# Reshaping a minibinder for a Campylobacter periplasmic protein

The starting design is a 78-residue minibinder whose two helices lie against a helical face of a Campylobacter periplasmic protein.

Target: MKKIIFYLLSMISFAFADIYNEIENKVLQFVKNDESLYKDEDEFGFKIENKDEVAIFKIENYVDNEFKPHSDILNLKLSIINKKINKINPKSIAFDELRLNKLELQNEINKLQENRAKLKKDASGEYYKKISQWPIRQLSVV

Starting design: MSLEEEAESLVAEITRLRAQKMALKKKYRKRVERAMKSEGGNKEKVRSIEKEADKELKPLMKKIQELTKKARKVIAEM

A model of the two together, with the target as the first chain:
């Protein structure tokens, strides 16, 4: 196999790992540093009911927004493959290659969904860990 | 160029621009981190770096959005 192909594959694999690590770091920094997650009052001075549920909703939305651009790219690729498969002779070698590529892409999409779900869980856990350390924190229900 | 080739070209360009966006975000994050360490959390320098980052990132994000919309239209016509 040519050196150039090997280096490109290595760079692509490293870039994917870097993407997930960057998203994880950014989400955990958000949970650590965003004071709006921990306020008792909204911007109008009204007490926030179900504060923890609101904070978790904000955290989960933040995670979704960080993954969305990558999910969009994978879904565009999947749409293209589906259109191509519908136009190609199912007995051809090209058809078999597209089916394999589709399976690999679906596996990438599944991994992204798993990483997103795990990060939502981990980030929510960090939120609850942080609020449990506050001396005036009362029992939270939900 | 066929619709198929156009769609593949658009997705490749979107992918490239997202990699560029990620590299820029990493660059500016490192600059913010250095400013925090060397100047004891100088808020004005950090805010200046973040404003500079916005000037580069906003056009890039808009371009990605435009190409994504175009790619969806091209794919729909395939």

Binder A7, V11, I14 and I75 cover a hydrophobic strip formed by target I73, L76 and I80. At one end, binder E4 and E8 form salt bridges with target K84, and binder M78 rests on target K83. Toward the other, binder R18 lies across target P69 and I73.

Every structure, gain, loss and tie here is computed rather than measured. Each design is built from and compared with the working design, the best so far.

## E4R + R18E

Q: What does reversing these charges do?

A: It is expected to hurt badly. No reliable pose emerges, possibly because R4 would repel target K84, the partner of binder E4.

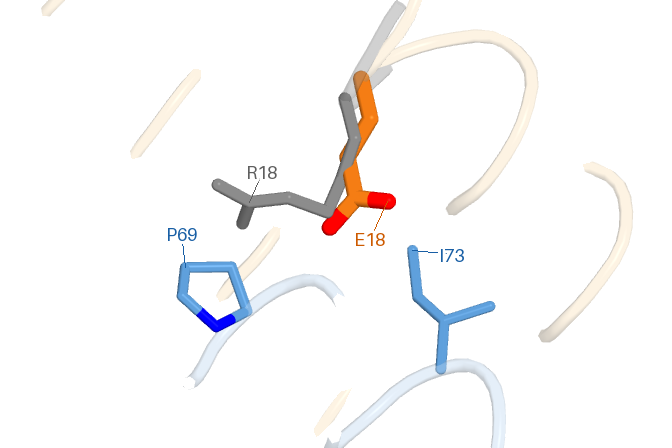
R18E overlaid on the earlier pose near target P69 and I73, with the old side chain gray, the new orange and the target blue. Only one of the repeated predictions is pictured each time, with dashes for its possible hydrogen bonds; the description keeps to bonds found in a majority of the models.

## E4W + E8Y + V11M + R72L

Q: How do these uncharged replacements fare?

A: They come out far behind in the prediction, with no dependable placement. Removing the acids that pair with target K84 may contribute.

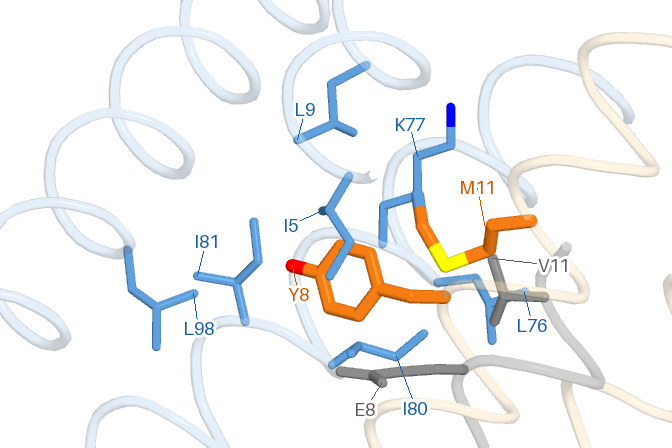
V11M and E8Y near target L76, K77 and I80.

## R18Y

Q: What does tyrosine do here?

A: It is expected to help, and joins the working design. Y18 keeps arginine's packing against target P69 and I73 and adds a hydrogen bond to target D72. A ring plausibly suits this nonpolar patch better than a flexible, charged chain.

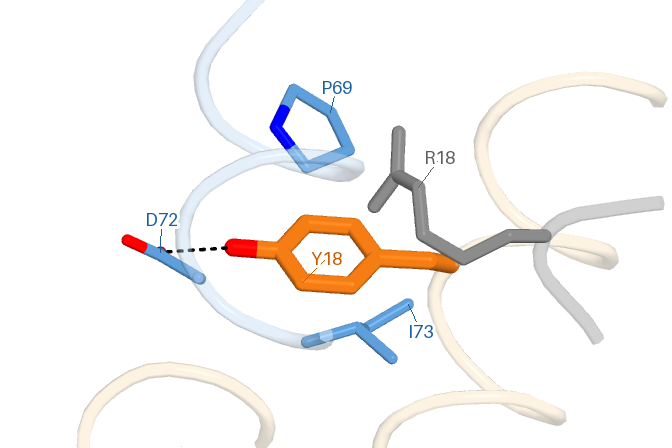
R18Y beside target P69, D72 and I73.

## E4G + K43I + A71R + I75E

Q: What follows from changing both helices?

A: The design falls far behind, and its predicted position is uncertain. G4 cannot pair with target K84, while E75 would put charge against target I80.

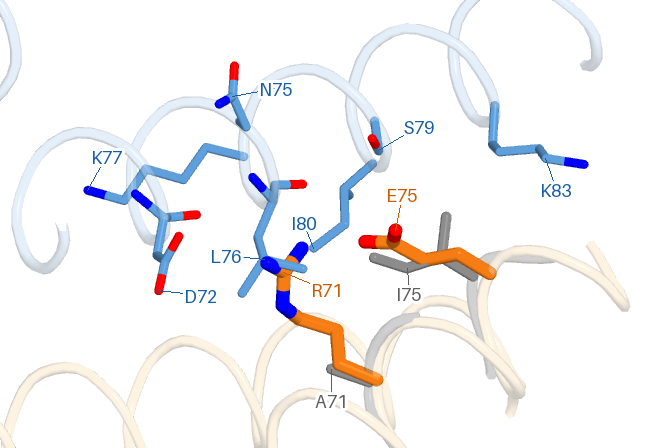
I75E and A71R on the earlier pose, near target L76, S79 and I80.

## V11Q + M78W

Q: How do glutamine and tryptophan compare?

A: Together they are expected to hurt greatly. W78 reaches target I80 and K84, and Q11 hydrogen-bonds to the target I73 backbone but leaves L76. The pose shifts and binder Y18 loses its bond to target D72, losses that may outweigh the gains.

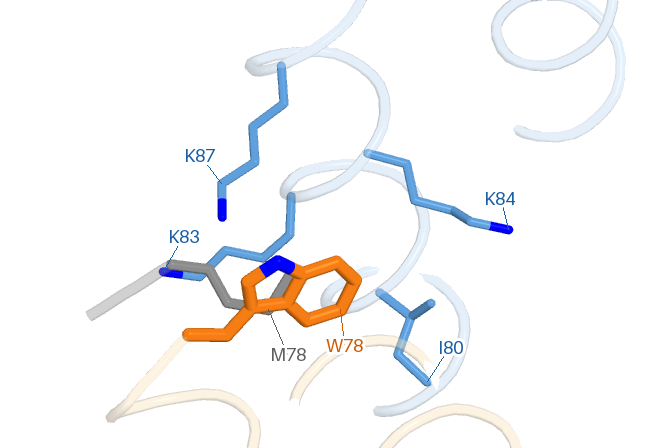
M78W among target I80, K83, K84 and K87.

## I14F + Y18M

Q: What if the ring sits at position 14 instead?

A: The prediction puts this far behind, without a credible pose. Losing Y18's ring against target P69 and I73 may matter, though neither swap is isolated.

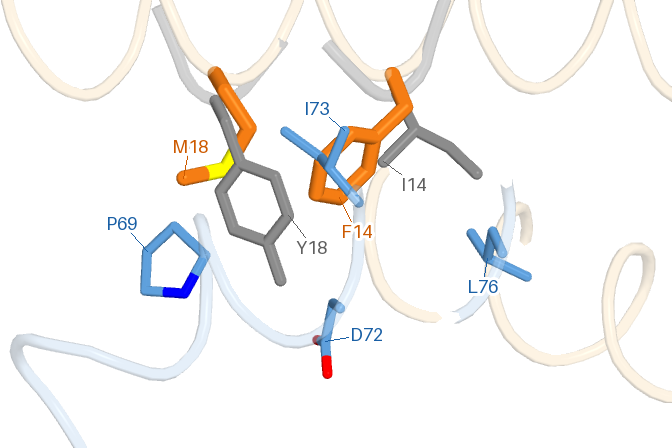
Y18M and I14F on the earlier pose, near target P69, D72, I73 and L76.

## T15S + T68I

Q: What comes of replacing these threonines?

A: The pair comes out ahead in the prediction, and both are kept. S15 still touches target I73, while I68 reaches target D72, where threonine had no lasting contact. Binder V11 and I14 also meet target I73 as Y18 leaves it, suggesting closer packing along the strip.

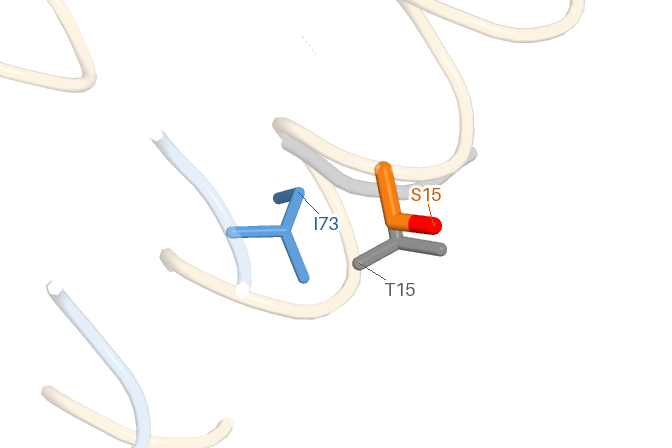
T15S beside target I73.

## E4D + Y18L + R29K + A71V

Q: Where does this combination land?

A: It lands behind in the prediction. L18 and V71 add packing, but the shorter D4 pairs with target K87 instead of K84. Binder V11 also loses target I73 and L76, perhaps loosening the hydrophobic center.

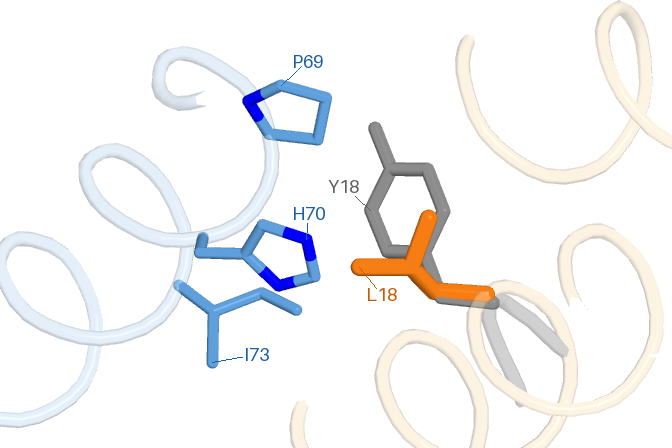
Y18L near target P69, H70 and I73, with the old binder overlaid on the new pose.

## Y18W

Q: What does a larger ring do?

A: It is expected to hurt. W18 adds contact with target I19, H70 and I73 but lacks tyrosine's bond to D72. The pose shifts, and binder V11 and S15 leave target I73, so the bulk may displace its neighbors.

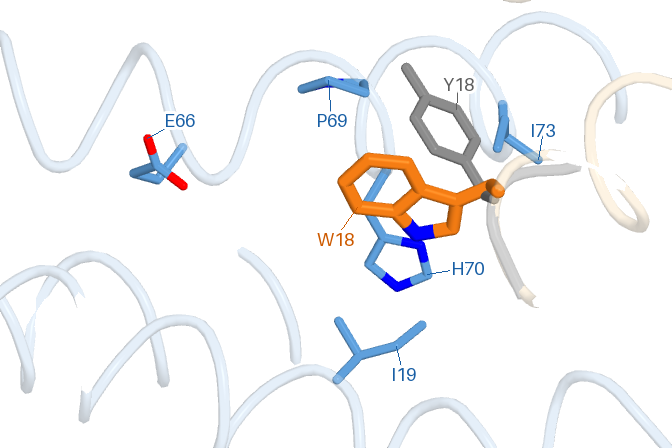
Y18W near target I19, P69, H70 and I73, with the old binder overlaid on the new pose.

## E4R + V11A + Y18N + R29Q

Q: How do these first-helix swaps fare?

A: They come out far behind, with no settled pose predicted. R4 would face target K84, and the smaller A11 and N18 would probably cover less nonpolar surface.

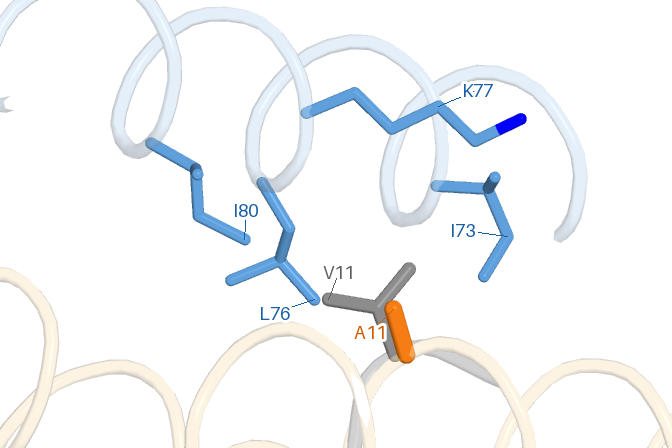
V11A on the earlier pose, near target I73, L76, K77 and I80.

## A71S + M78R

Q: What if the binder's tail end becomes more polar?

A: That is expected to hurt severely, and the placement becomes unreliable. Methionine lay against target K83, near K87, and those lysines might repel arginine.

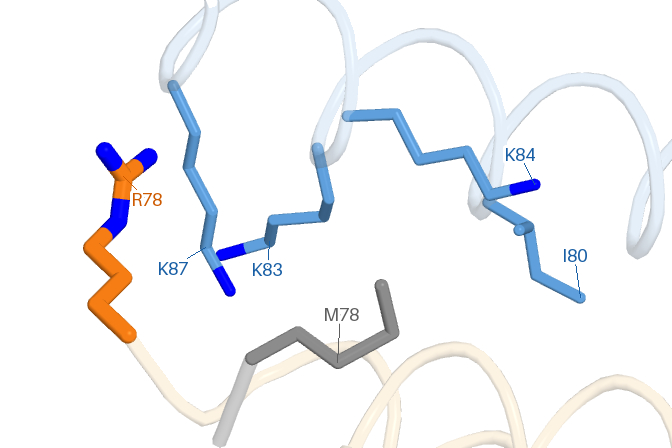
M78R on the earlier pose, near target K83, K84 and K87.

## V11A + M78F

Q: What happens when one side chain shrinks and another grows?

A: The design drops far behind in the prediction. F78 still meets target K83 but loses the backbone hydrogen bond to K87. A11 only grazes the target, giving up valine's packing against I73, L76 and K77 there, which probably leaves a gap.

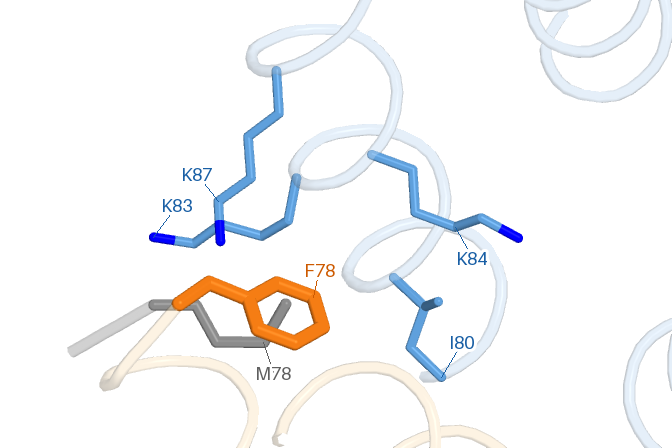
M78F among target I80, K83, K84 and K87.

## E4K + R29E + R72A + M78P

Q: How do altered charges and a proline play out?

A: They are expected to hurt heavily, and no trustworthy pose results. K4 would confront target K84, and proline could distort the backbone that bonds to target K87.

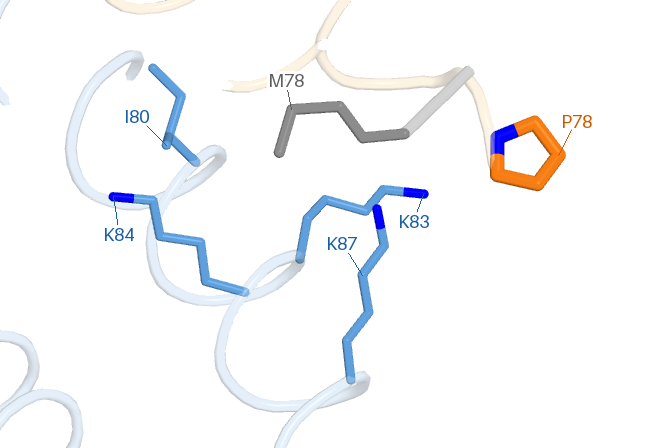
M78P on the earlier pose, near target K83, K84 and K87.

## N42D

Q: What does an acid in the loop do?

A: The prediction is about level, so the working design stands. Neither side chain makes lasting contact with the target.

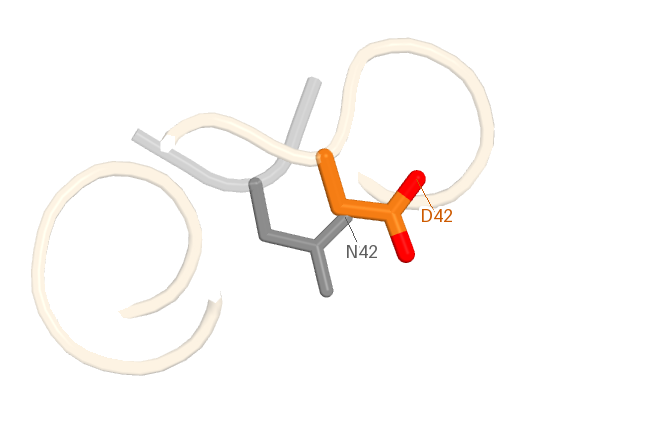
N42D, with no target residue close enough to draw.

## I14A + K21Y + M22I + K45L

Q: What is the effect of this set?

A: It comes out ahead in the prediction, and all four swaps carry forward. I22 nestles against target D18, I19 and E22, where methionine had no stable contact. A14 keeps target I73, Y21 skims target K26, and L45 stays clear.

The pose shifts, and binder Y18 trades its bond to target D72 for packing against I19 and H70. Broader coverage around target I19 may explain the gain, but no single swap can take the credit.

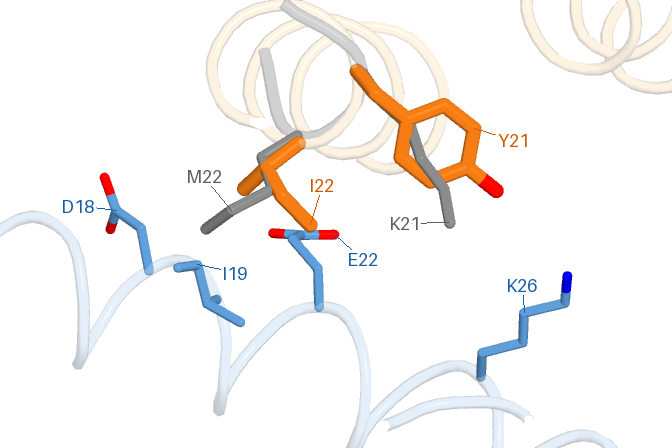
M22I and K21Y near target D18, I19, E22 and K26, with the old binder overlaid on the new pose.

## K25L + N42D + L57K + I68K

Q: What does redistributing charge do?

A: Little change is expected, and the swaps are not kept. K68 gains a salt bridge to target D72 but loses I73. L25 sheds both repulsion from target K26 and a bridge to E66, while binder K57 approaches that same lysine. These effects may cancel.

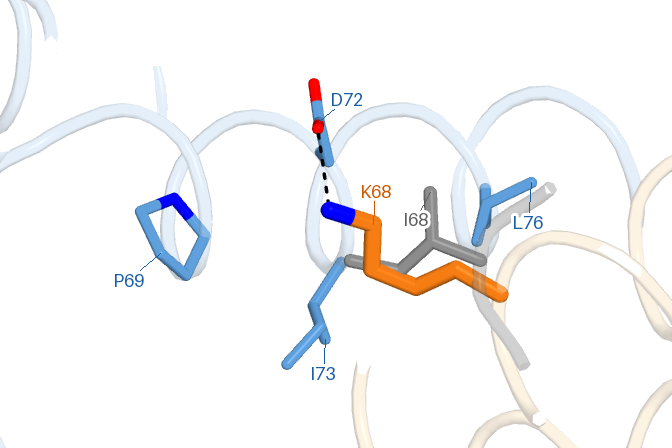
I68K beside target P69, D72, I73 and L76.

## A14D + I75Y

Q: How do aspartate and tyrosine fare along the strip?

A: They trail far behind in the prediction, with no convincing pose. D14 would press a charge against target I73, and Y75 may crowd isoleucine's place on target L76, S79 and I80.

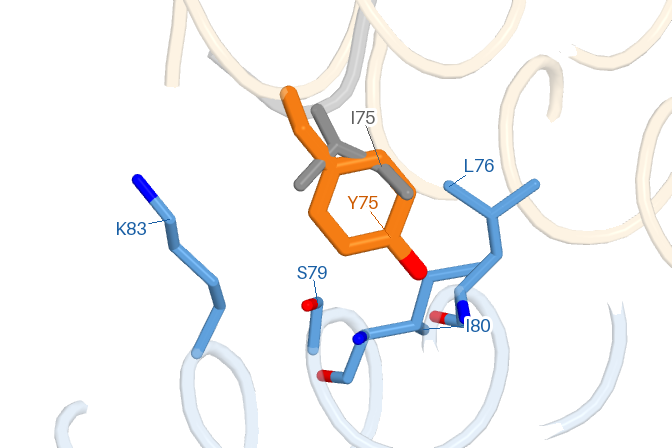
I75Y on the earlier pose, near target L76, S79, I80 and K83.

## A14F + K26R

Q: What comes of enlarging these side chains?

A: The pair is expected to hurt. Binder R26 preserves lysine's contacts with target D18 and E22, and F14 spreads beyond target I73 onto P69, D72 and L76. However, binder I68 loses target I73 and binder I22 loses target D18, hinting at crowding.

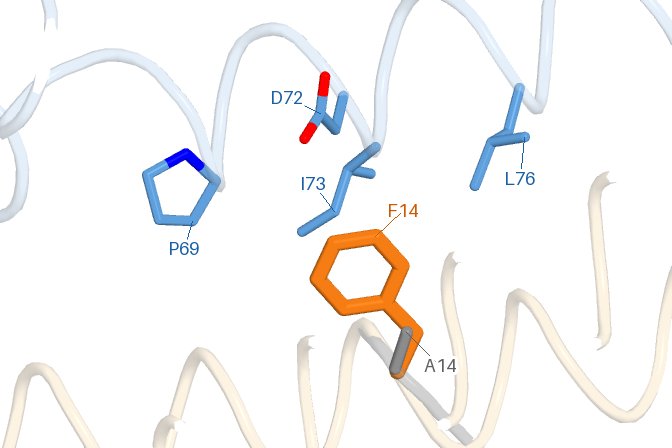
A14F among target P69, D72, I73 and L76.

## Y18F + K25A + N42D + E77R

Q: What if the ring loses its hydroxyl while charges change elsewhere?

A: The prediction is roughly a tie, leaving the working design unchanged. F18 matches tyrosine's packing against target I19, P69, H70 and I73, suggesting that the hydroxyl is dispensable in this pose. A25 loses the bridge to target E66 along with the repulsion from K26.

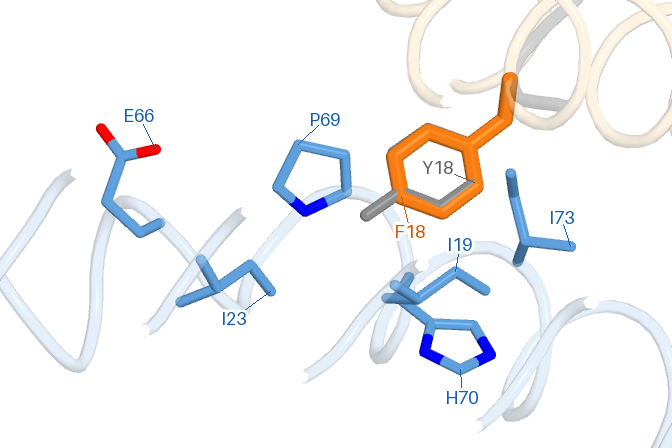
Y18F among target I19, P69, H70 and I73.

## R18Y + T15S + T68I + I14A + K21Y + M22I + K45L

The best design carries these swaps and comes out far ahead of the start, with a confidently predicted interface.

Final design: MSLEEEAESLVAEASRLYAQYIALKKKYRKRVERAMKSEGGNKELVRSIEKEADKELKPLMKKIQELIKKARKVIAEM

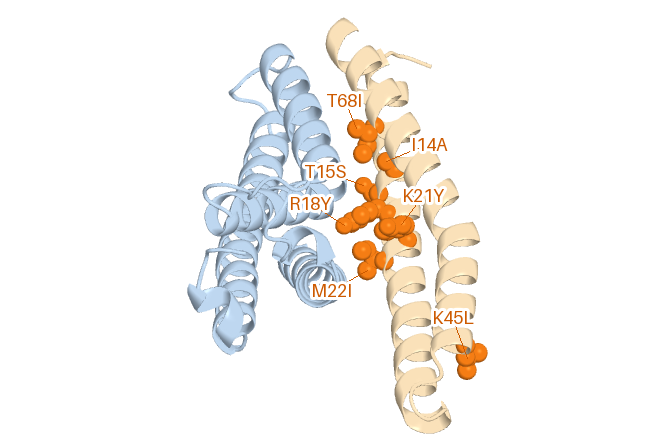
The final complex, with the target pale blue, the binder pale orange and side chains changed from the start as orange spheres.

## What this target wants

The predictions favor medium-sized aliphatic side chains at binder positions 11, 68 and 75, covering target I73, L76 and I80, with alanine sufficient at 14. They favor tyrosine at 18, or apparently phenylalanine, against target P69, and the best design extends this packing to target I19 with binder I22.

At the edges, the favored design pairs binder E4 and E8 with target K84, and binder K26, R29 and R72 with target D18, E22 and D72, respectively. Binder M78 stays against target K83.

The predictions discourage tryptophan at 18, acids on the hydrophobic strip, phenylalanine at 14, and replacing binder E4, V11, I75 or M78. Apart from tryptophan at 18, these warnings come from combined swaps, so each position's share remains uncertain.